The target is a DUF4242 domain-containing protein from Bdellovibrionales.

Target sequence: MPKYVIERNIPGAGQMSETEWQQGSQKSCDVLREMGPAVQWVESYVTDDKVYCVYYAENEGLVSEHAQKAGFPADKISRVRRMIDPTTAEFNQPMGTKSQTTETQMRQ

Starting nanobody, numbered sequentially along the chain: QVQLQESGGGLVQAGGSLRLSCVASGRIDDNDWLVWFRQAPGKERKFVAAIWDVMTGYAESVKGRFTISRDNAKNTVHLQMNSLKPEDTAVYYCHSKGGPTLEEYWGKGTQVTVSS

The predicted pose of the binder on its target:
Amino acid sequence: MPKYVIERNIPGAGQMSETEWQQGSQKSCDVLREMGPAVQWVESYVTDDKVYCVYYAENEGLVSEHAQKAGFPADKISRVRRMIDPTTAEFNQPMGTKSQTTETQMRQ
Amino acid sequence: QVQLQESGGGLVQAGGSLRLSCVASGRIDDNDWLVWFRQAPGKERKFVAAIWDVMTGYAESVKGRFTISRDNAKNTVHLQMNSLKPEDTAVYYCHSKGGPTLEEYWGKGTQVTVSS
């Protein structure tokens, strides 16, 4: 199932309380329950004036539909092409060997 | 097209109270993010308070003194300002952002002056 990052410009988001975000999160969950398993909320990151949300959905249209039903802004919806983290530096190593991630060491 | 009009500003002594109102010419509802900003002379516009659905948020400098509320039937958002301080002196702006629509509108502002 594709992954999406949604950017939501929300003035004052970082000034809203945990209790208020609990209520906003419940609104999202209620809409997701109605829509079914083809769209799934993973996590969100609240910053001062923007919220970054991570969803799995079968298509972008489901992300937009959730935003419309829940009343959230979806200023930008980006399909994730690749996830990277510190372990990505090790992807070029041959199977079953430990080596540095440099090209000269891949032959191990 | 939405127009926002603030009212209720004025001159008040420190420790006093004011209630600001912002009336929208078009429909507002729980999906609209309604925000008060303020701008002191020569300074950047700063966040004061926001309301969306049942969620409210306040700048640290106004928590416990200011209360934001809305009346969707009257297309109005309010800011109750208590225990006013000279540092609250500013032009107060009403702002709306539609949730799904992403439409943003600004009022013209109302002056609040808090004297010592």

All structures and binding outcomes here are computer predictions, not measurements.

## W52I/Y58D

Does W52I/Y58D improve or worsen binding to the target?

It greatly worsens predicted binding. In the starting binder's CDR2, Trp52 lies against target Lys27, Gly71 and Phe72 and hydrogen-bonds to the Gly71 backbone, while Tyr58 only grazes target Gln15. The variant cannot be placed reliably on the target. Isoleucine lacks tryptophan's broad ring and its hydrogen-bond donor, a plausible cause, though the new charge at 58 may contribute.

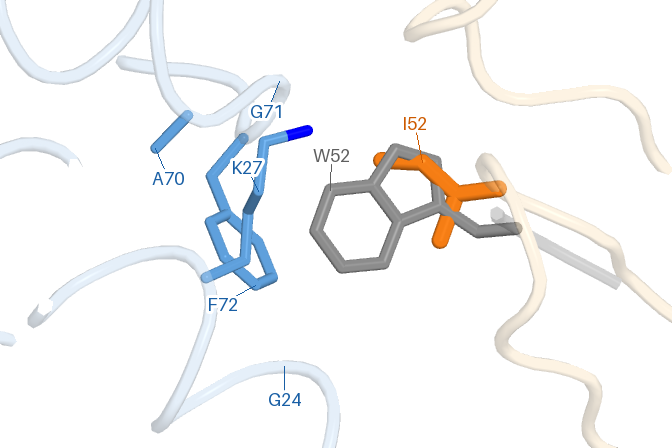
W52I, with the old side chain gray, the new one orange, and target residues including Lys27, Gly71 and Phe72 blue. The close-ups each come from a single predicted structure, whose polar contacts are dashed; the text counts only contacts that most of the models share.

## K97Y/L102G

What is the binding outcome of K97Y/L102G?

A large predicted reduction. In CDR3, Lys97 forms a salt bridge with target Asp75, hydrogen-bonds to the target's Asn9 backbone and rests on its Pro73. Binder Leu102 covers target Pro73, Ala74 and Asp75. Removing the positive charge and the neighboring nonpolar side chain together probably explains why no dependable complex emerges.

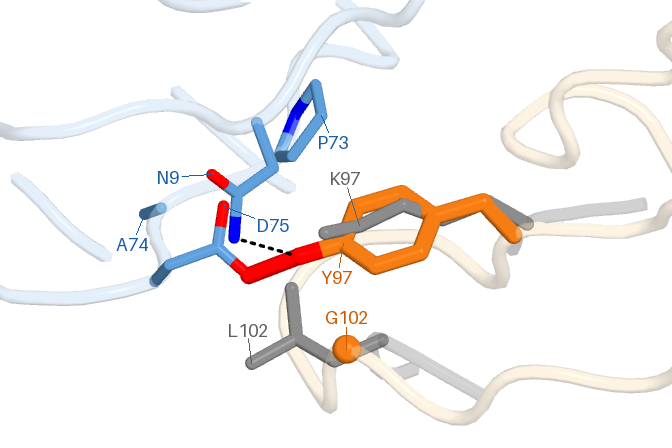
K97Y/L102G beside target Asn9, Pro73, Ala74 and Asp75.

## W33N/L102P

How does W33N/L102P alter the interaction with the target?

The modelled interaction is sharply diminished, and the binder's placement becomes uncertain. Trp33 in CDR1 normally meets a nonpolar patch of target Ile10, Met16 and Pro73, and binder Leu102 shares that proline. Small, polar asparagine seems a poor match for the patch, while proline at 102 could distort CDR3. Either could be responsible.

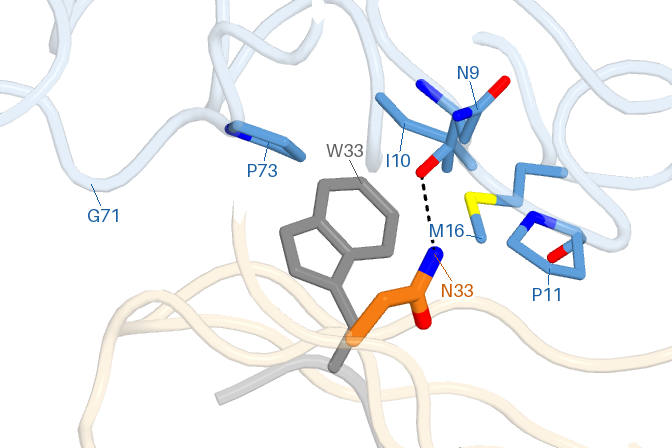
W33N near target Ile10, Met16 and Pro73.

## G57V/H95V

Does G57V/H95V help or hurt binding?

It hurts predicted binding badly, leaving no convincing bound arrangement. Gly57 in CDR2 merely brushes target Gln15 and Met16, as His95 in CDR3 does target Pro11. Such light contacts do not explain the loss, although a branched valine might crowd a place suited to glycine.

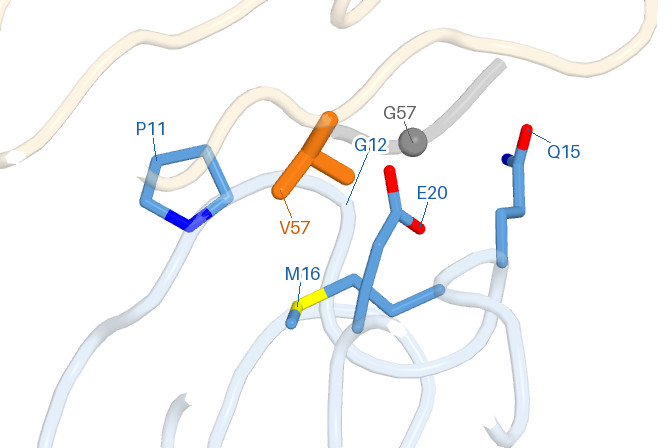
G57V near target Gln15, Met16 and Glu20.

## D53N/G99S

What happens to binding with D53N/G99S?

No meaningful shift is predicted, so the starting design stays. Asn53 in CDR2 gives up the aspartate's salt bridge to target Lys27, while Ser99 in CDR3 gains a hydrogen bond to the target's Phe72 backbone. Binder Trp52 also loses its packing against target Lys27, and binder Pro100 against target Gly71. Gains and losses may cancel.

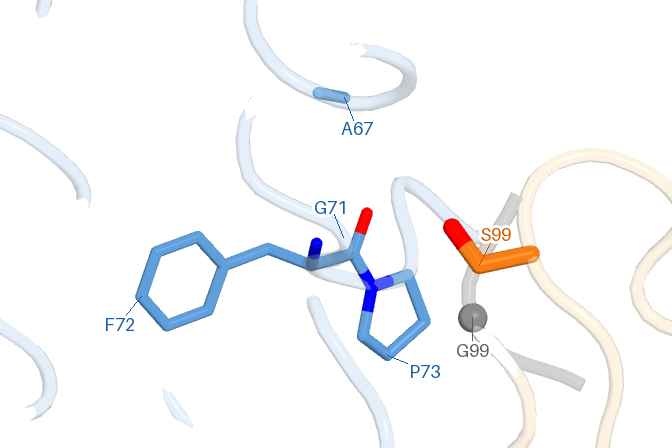
G99S beside target Gly71, Phe72 and Pro73.

## T56K/Y58T

How does T56K/Y58T change the interaction?

The predicted interaction is enhanced, making this the best design so far. Both CDR2 positions behave much as before: 56 hydrogen-bonds through its backbone to target Glu20, and 58 skims target Gln15. The new contact is a backbone hydrogen bond from framework Glu60 to that glutamine. Lysine may complement the acidic Glu20, or the smaller threonine may let the framework settle closer, but their contributions cannot be separated.

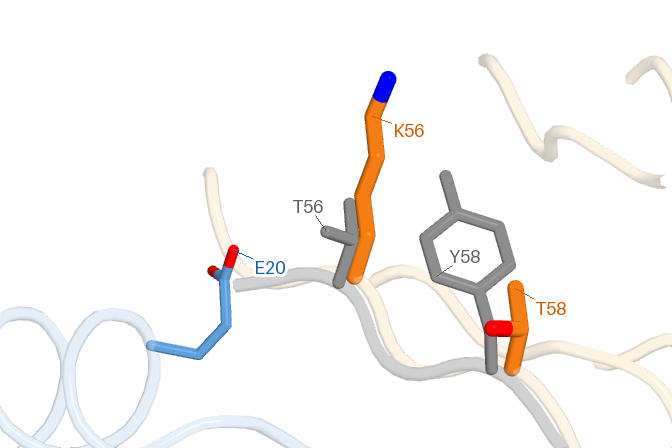
T56K/Y58T with target Glu20.

## V35D/D53Y

Is binding better or worse with V35D/D53Y?

Far worse in the prediction, which finds no trustworthy fit. Val35 in CDR1 normally sits against target Pro11, and binder Asp53 pairs with target Lys27. The variant puts a charge at a nonpolar contact and takes one away from a salt bridge, and both changes are plausibly costly.

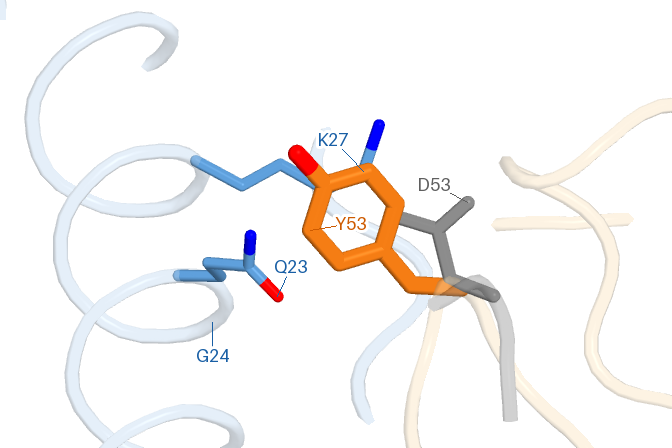
D53Y near target Gln23, Gly24 and Lys27.

## K97R

What does K97R do to binding?

It reduces predicted binding, so lysine stays. Binder Arg97 preserves the salt bridge to target Asp75 and the hydrogen bond to the target's Asn9 backbone, and adds packing against its Pro73. Binder Asn31 even gains a hydrogen bond to target Lys27. These contacts do not account for the decline.

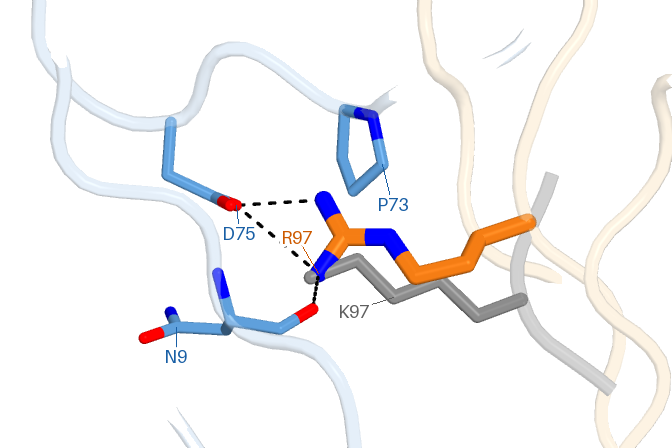
K97R beside target Asn9, Pro73 and Asp75.

## D53E/G98N

How does D53E/G98N affect the interaction?

The computed interaction is strengthened, and both mutations are carried forward. Binder Glu53 keeps the salt bridge with target Lys27 and now also packs against it, although binder Val54 loses its contact with target Gln23. Position 98 in CDR3 makes no lasting target contact before or after. Glutamate's extra reach may suit the lysine, but an indirect effect of Asn98 on its loop is also possible.

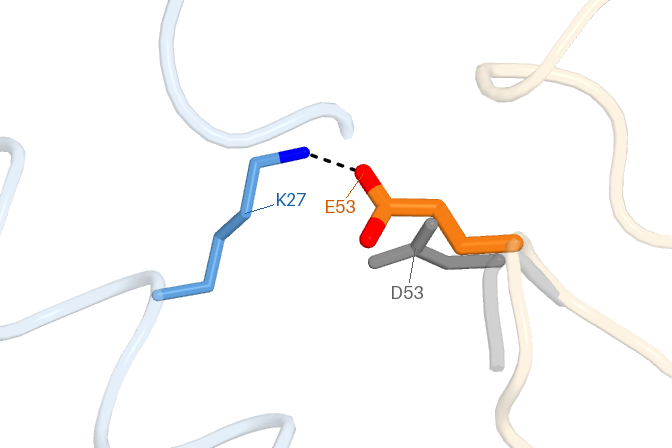
D53E beside target Lys27.

## W52T

Does W52T strengthen or weaken binding?

It weakens predicted binding. Binder Trp52 spans target Lys27, Gly71 and Phe72, whereas threonine holds on to none of them. The binder also loses Glu53's salt bridge and Lys56's backbone hydrogen bond. New packing of binder Asn31 on target Gly71 and binder Val54 on target Lys27 does not compensate. The large ring appears to steady the surrounding CDR2 contacts as well as making its own.

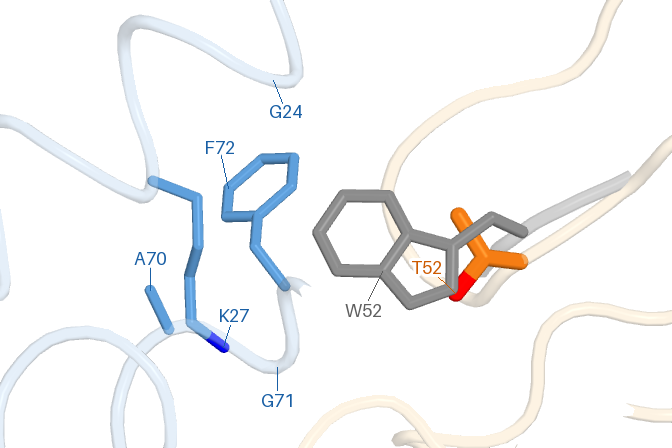
W52T near target Lys27, Gly71 and Phe72.

## V35Y

What is the effect of V35Y on binding?

A predicted improvement, and Tyr35 joins the best design so far. Both side chains touch target Pro11, but aromatic rings often stack well against proline, which may be the advantage here. The gain comes despite lost packing between binder Trp33 and target Met16, and between binder Glu53 and target Lys27.

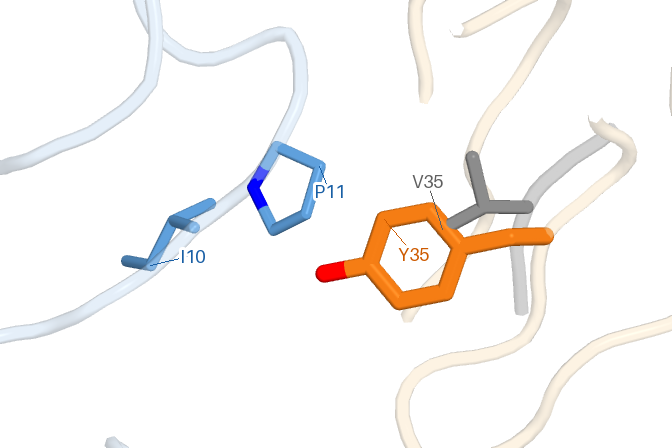
V35Y beside target Ile10 and Pro11.

## T58H/P100K

How does the interaction respond to T58H/P100K?

It is predicted to be greatly diminished. Binder position 58 still only grazes target Gln15. In CDR3, Pro100 rests against target Gln68 and Gly71, but lysine retains just the Gln68 contact, and binder Met55 loses target Gly24. Proline's rigidity may help shape the loop, though the histidine could share the blame.

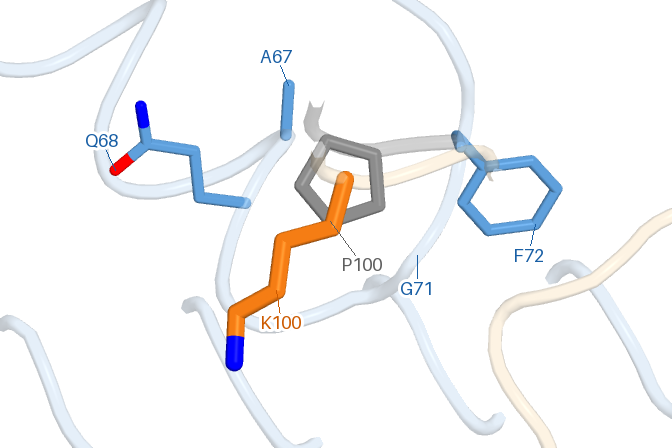
P100K near target Gln68 and Gly71.

## Y35V/K97Y

Does Y35V/K97Y improve or worsen binding?

It worsens modelled binding considerably. Binder Val35 still meets target Pro11. Binder Tyr97 lies against target Asn9 and Pro73 and hydrogen-bonds to Asp75, but the salt bridge and the bond to the Asn9 backbone are gone. Binder Trp33 regains target Met16 while losing its hold on Gly71 and Phe72. Undoing the favorable tyrosine at 35 probably costs something, and the missing charge at 97 may add to it.

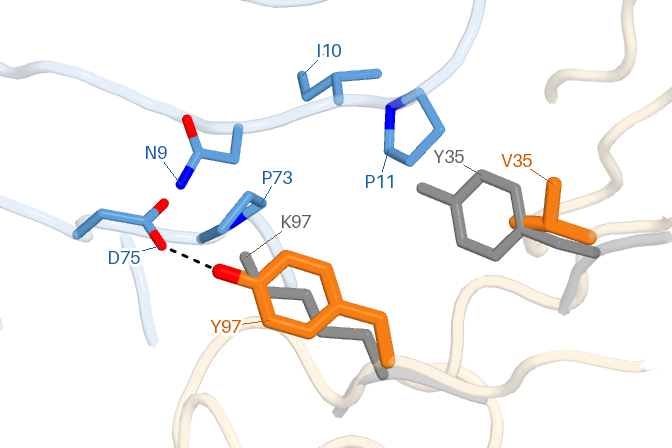
Y35V/K97Y with target Asn9, Pro11, Pro73 and Asp75.

## V54E

What is the binding outcome of V54E?

Essentially no predicted change, and valine is retained. In the best design so far, Val54 of CDR2 leans on target Lys27. Glutamate only brushes target Glu20 and Gln23, forming no salt bridge with the lysine, and binder Met55 loses contact with target Gly24. The valine's packing therefore seems to contribute little.

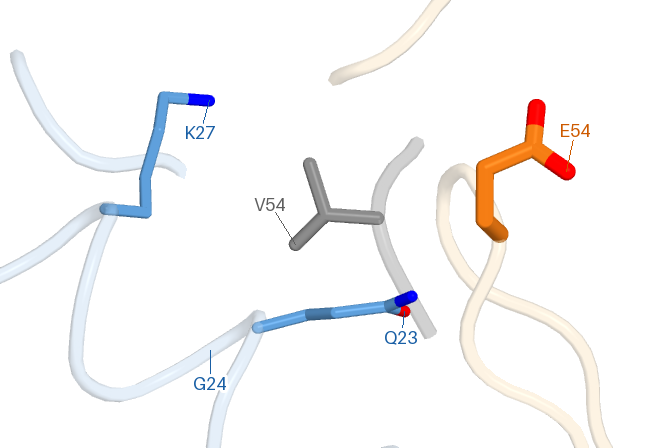
V54E near target Gln23, Gly24 and Lys27.

## Y35M

How does Y35M alter the interaction?

The predicted interaction is diminished. Binder Met35 still packs against target Pro11, so the contact itself survives. A flexible chain probably covers the proline less well than a flat ring, consistent with tyrosine also outperforming valine.

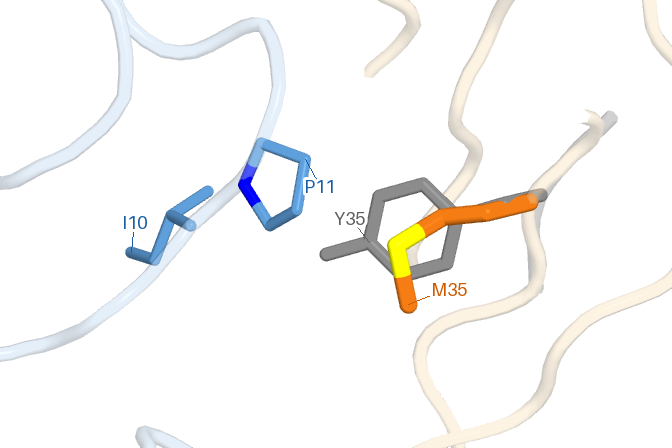
Y35M beside target Ile10 and Pro11.

## K97R in a different background

Does K97R help or hurt now that D53E/G98N and V35Y are present?

It helps predicted binding this time, and is kept. Like lysine, binder Arg97 bonds to the target's Asn9 backbone and forms a salt bridge with its Asp75, so the contacts do not explain the reversal. The intervening mutations may change how arginine's larger charged group fits. A mutation's outcome in one design need not carry over to another.

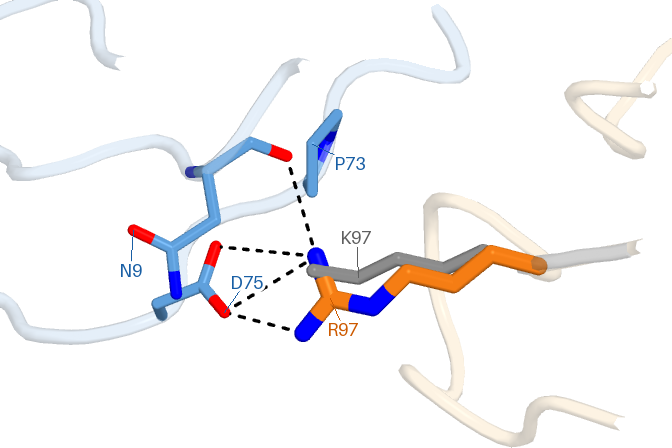
K97R with target Asn9, Pro73 and Asp75.

## L102I

What happens to binding with L102I?

A reduction is predicted. Binder Leu102 sits against target Pro73 and Asp75, which isoleucine scarcely reaches. The two side chains are equal in size and both nonpolar, so shape is the likely difference: isoleucine branches closer to the backbone.

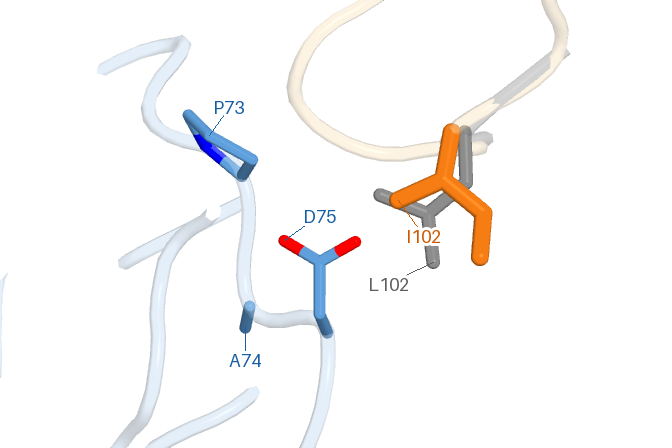
L102I beside target Pro73, Ala74 and Asp75.

## Y35G/G99R

How does Y35G/G99R change the interaction?

The computed interaction is severely weakened, with no reliable bound structure. Glycine at binder position 35 removes the ring that covers target Pro11. Binder Gly99 lies just within reach of the target's loop from Gly71 to Ala74, where a bulky arginine may not fit. Lost packing, crowding or both could be at work.

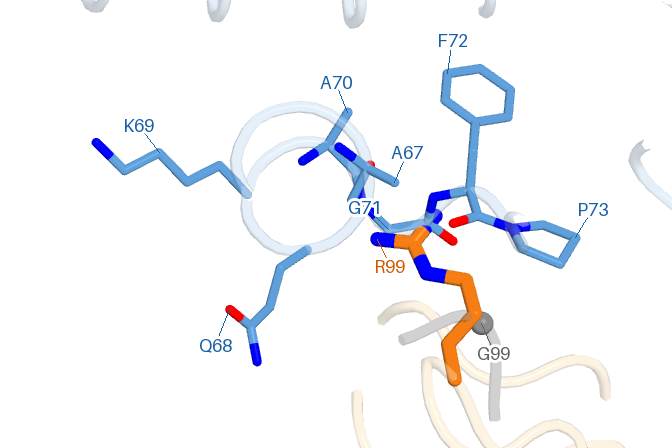
G99R laid onto the earlier design's pose, near target Gly71, Phe72 and Pro73.

## G99S

Is binding better or worse with G99S alone?

Worse, according to the prediction. Binder Ser99 packs against target Gly71, Phe72 and Pro73 and hydrogen-bonds to the Gly71 backbone, and binder Trp52 gains contacts with target Ala70 and Gly71. However, binder Pro100 loses target Gly71, as it did with D53N/G99S, and binder Val54 loses target Gln23. Serine may shift CDR3 enough to offset its added contacts.

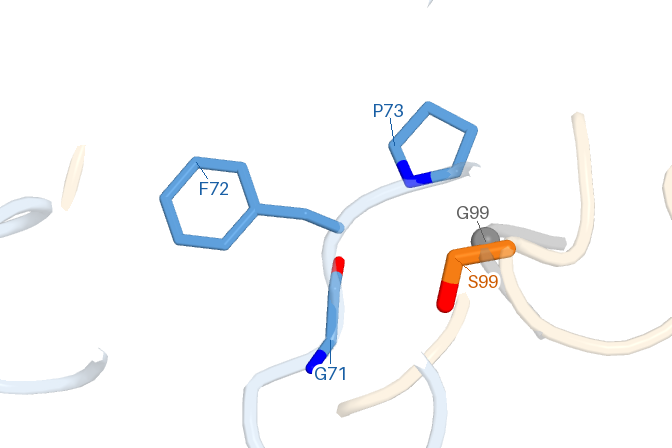
G99S with target Gly71, Phe72 and Pro73.

## The overall best design

Which design comes out ahead?

The one carrying V35Y/D53E/T56K/Y58T/K97R/G98N. It is predicted to bind far better than the start, with a confidently modelled interface.

Its sequence: QVQLQESGGGLVQAGGSLRLSCVASGRIDDNDWLYWFRQAPGKERKFVAAIWEVMKGTAESVKGRFTISRDNAKNTVHLQMNSLKPEDTAVYYCHSRNGPTLEEYWGKGTQVTVSS

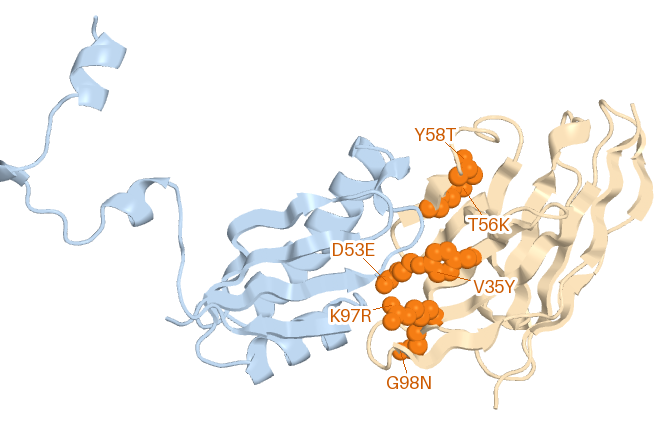
The final complex, with the target pale blue, the binder pale orange and side chains that differ from the start as orange spheres.

## What the target wants

What do the predictions favor in a binder?

They favor aromatic side chains against the target's loops. Binder Tyr35 and framework Phe37 and Phe47 gather around target Pro11, with tyrosine preferred to valine or methionine at 35. Binder Trp33 covers target Ile10, Phe72 and Pro73, and binder Trp52 covers target Gly71 and Phe72. Further packing comes from binder Met55 on target Met16, Glu20, Trp21 and Gly24, from Pro100 on target Gln68 and Gly71, and from Leu102 on target Pro73 and Asp75.

They also favor complementary charges: an acidic residue at binder position 53 for target Lys27, and a basic one at 97 for target Asp75, with arginine ahead of lysine only in the later background. Binder Lys56 and Glu60 add backbone hydrogen bonds to target Glu20 and Gln15, respectively. T56K/Y58T and D53E/G98N are supported only as pairs.

The predictions argue against giving up the rings at 35 and 52, swapping Leu102 for isoleucine, or enlarging Gly99. Replacing binder Trp33, Gly57, His95 or Pro100, or removing the charge at 97, also looks risky, though that evidence comes only from double mutations.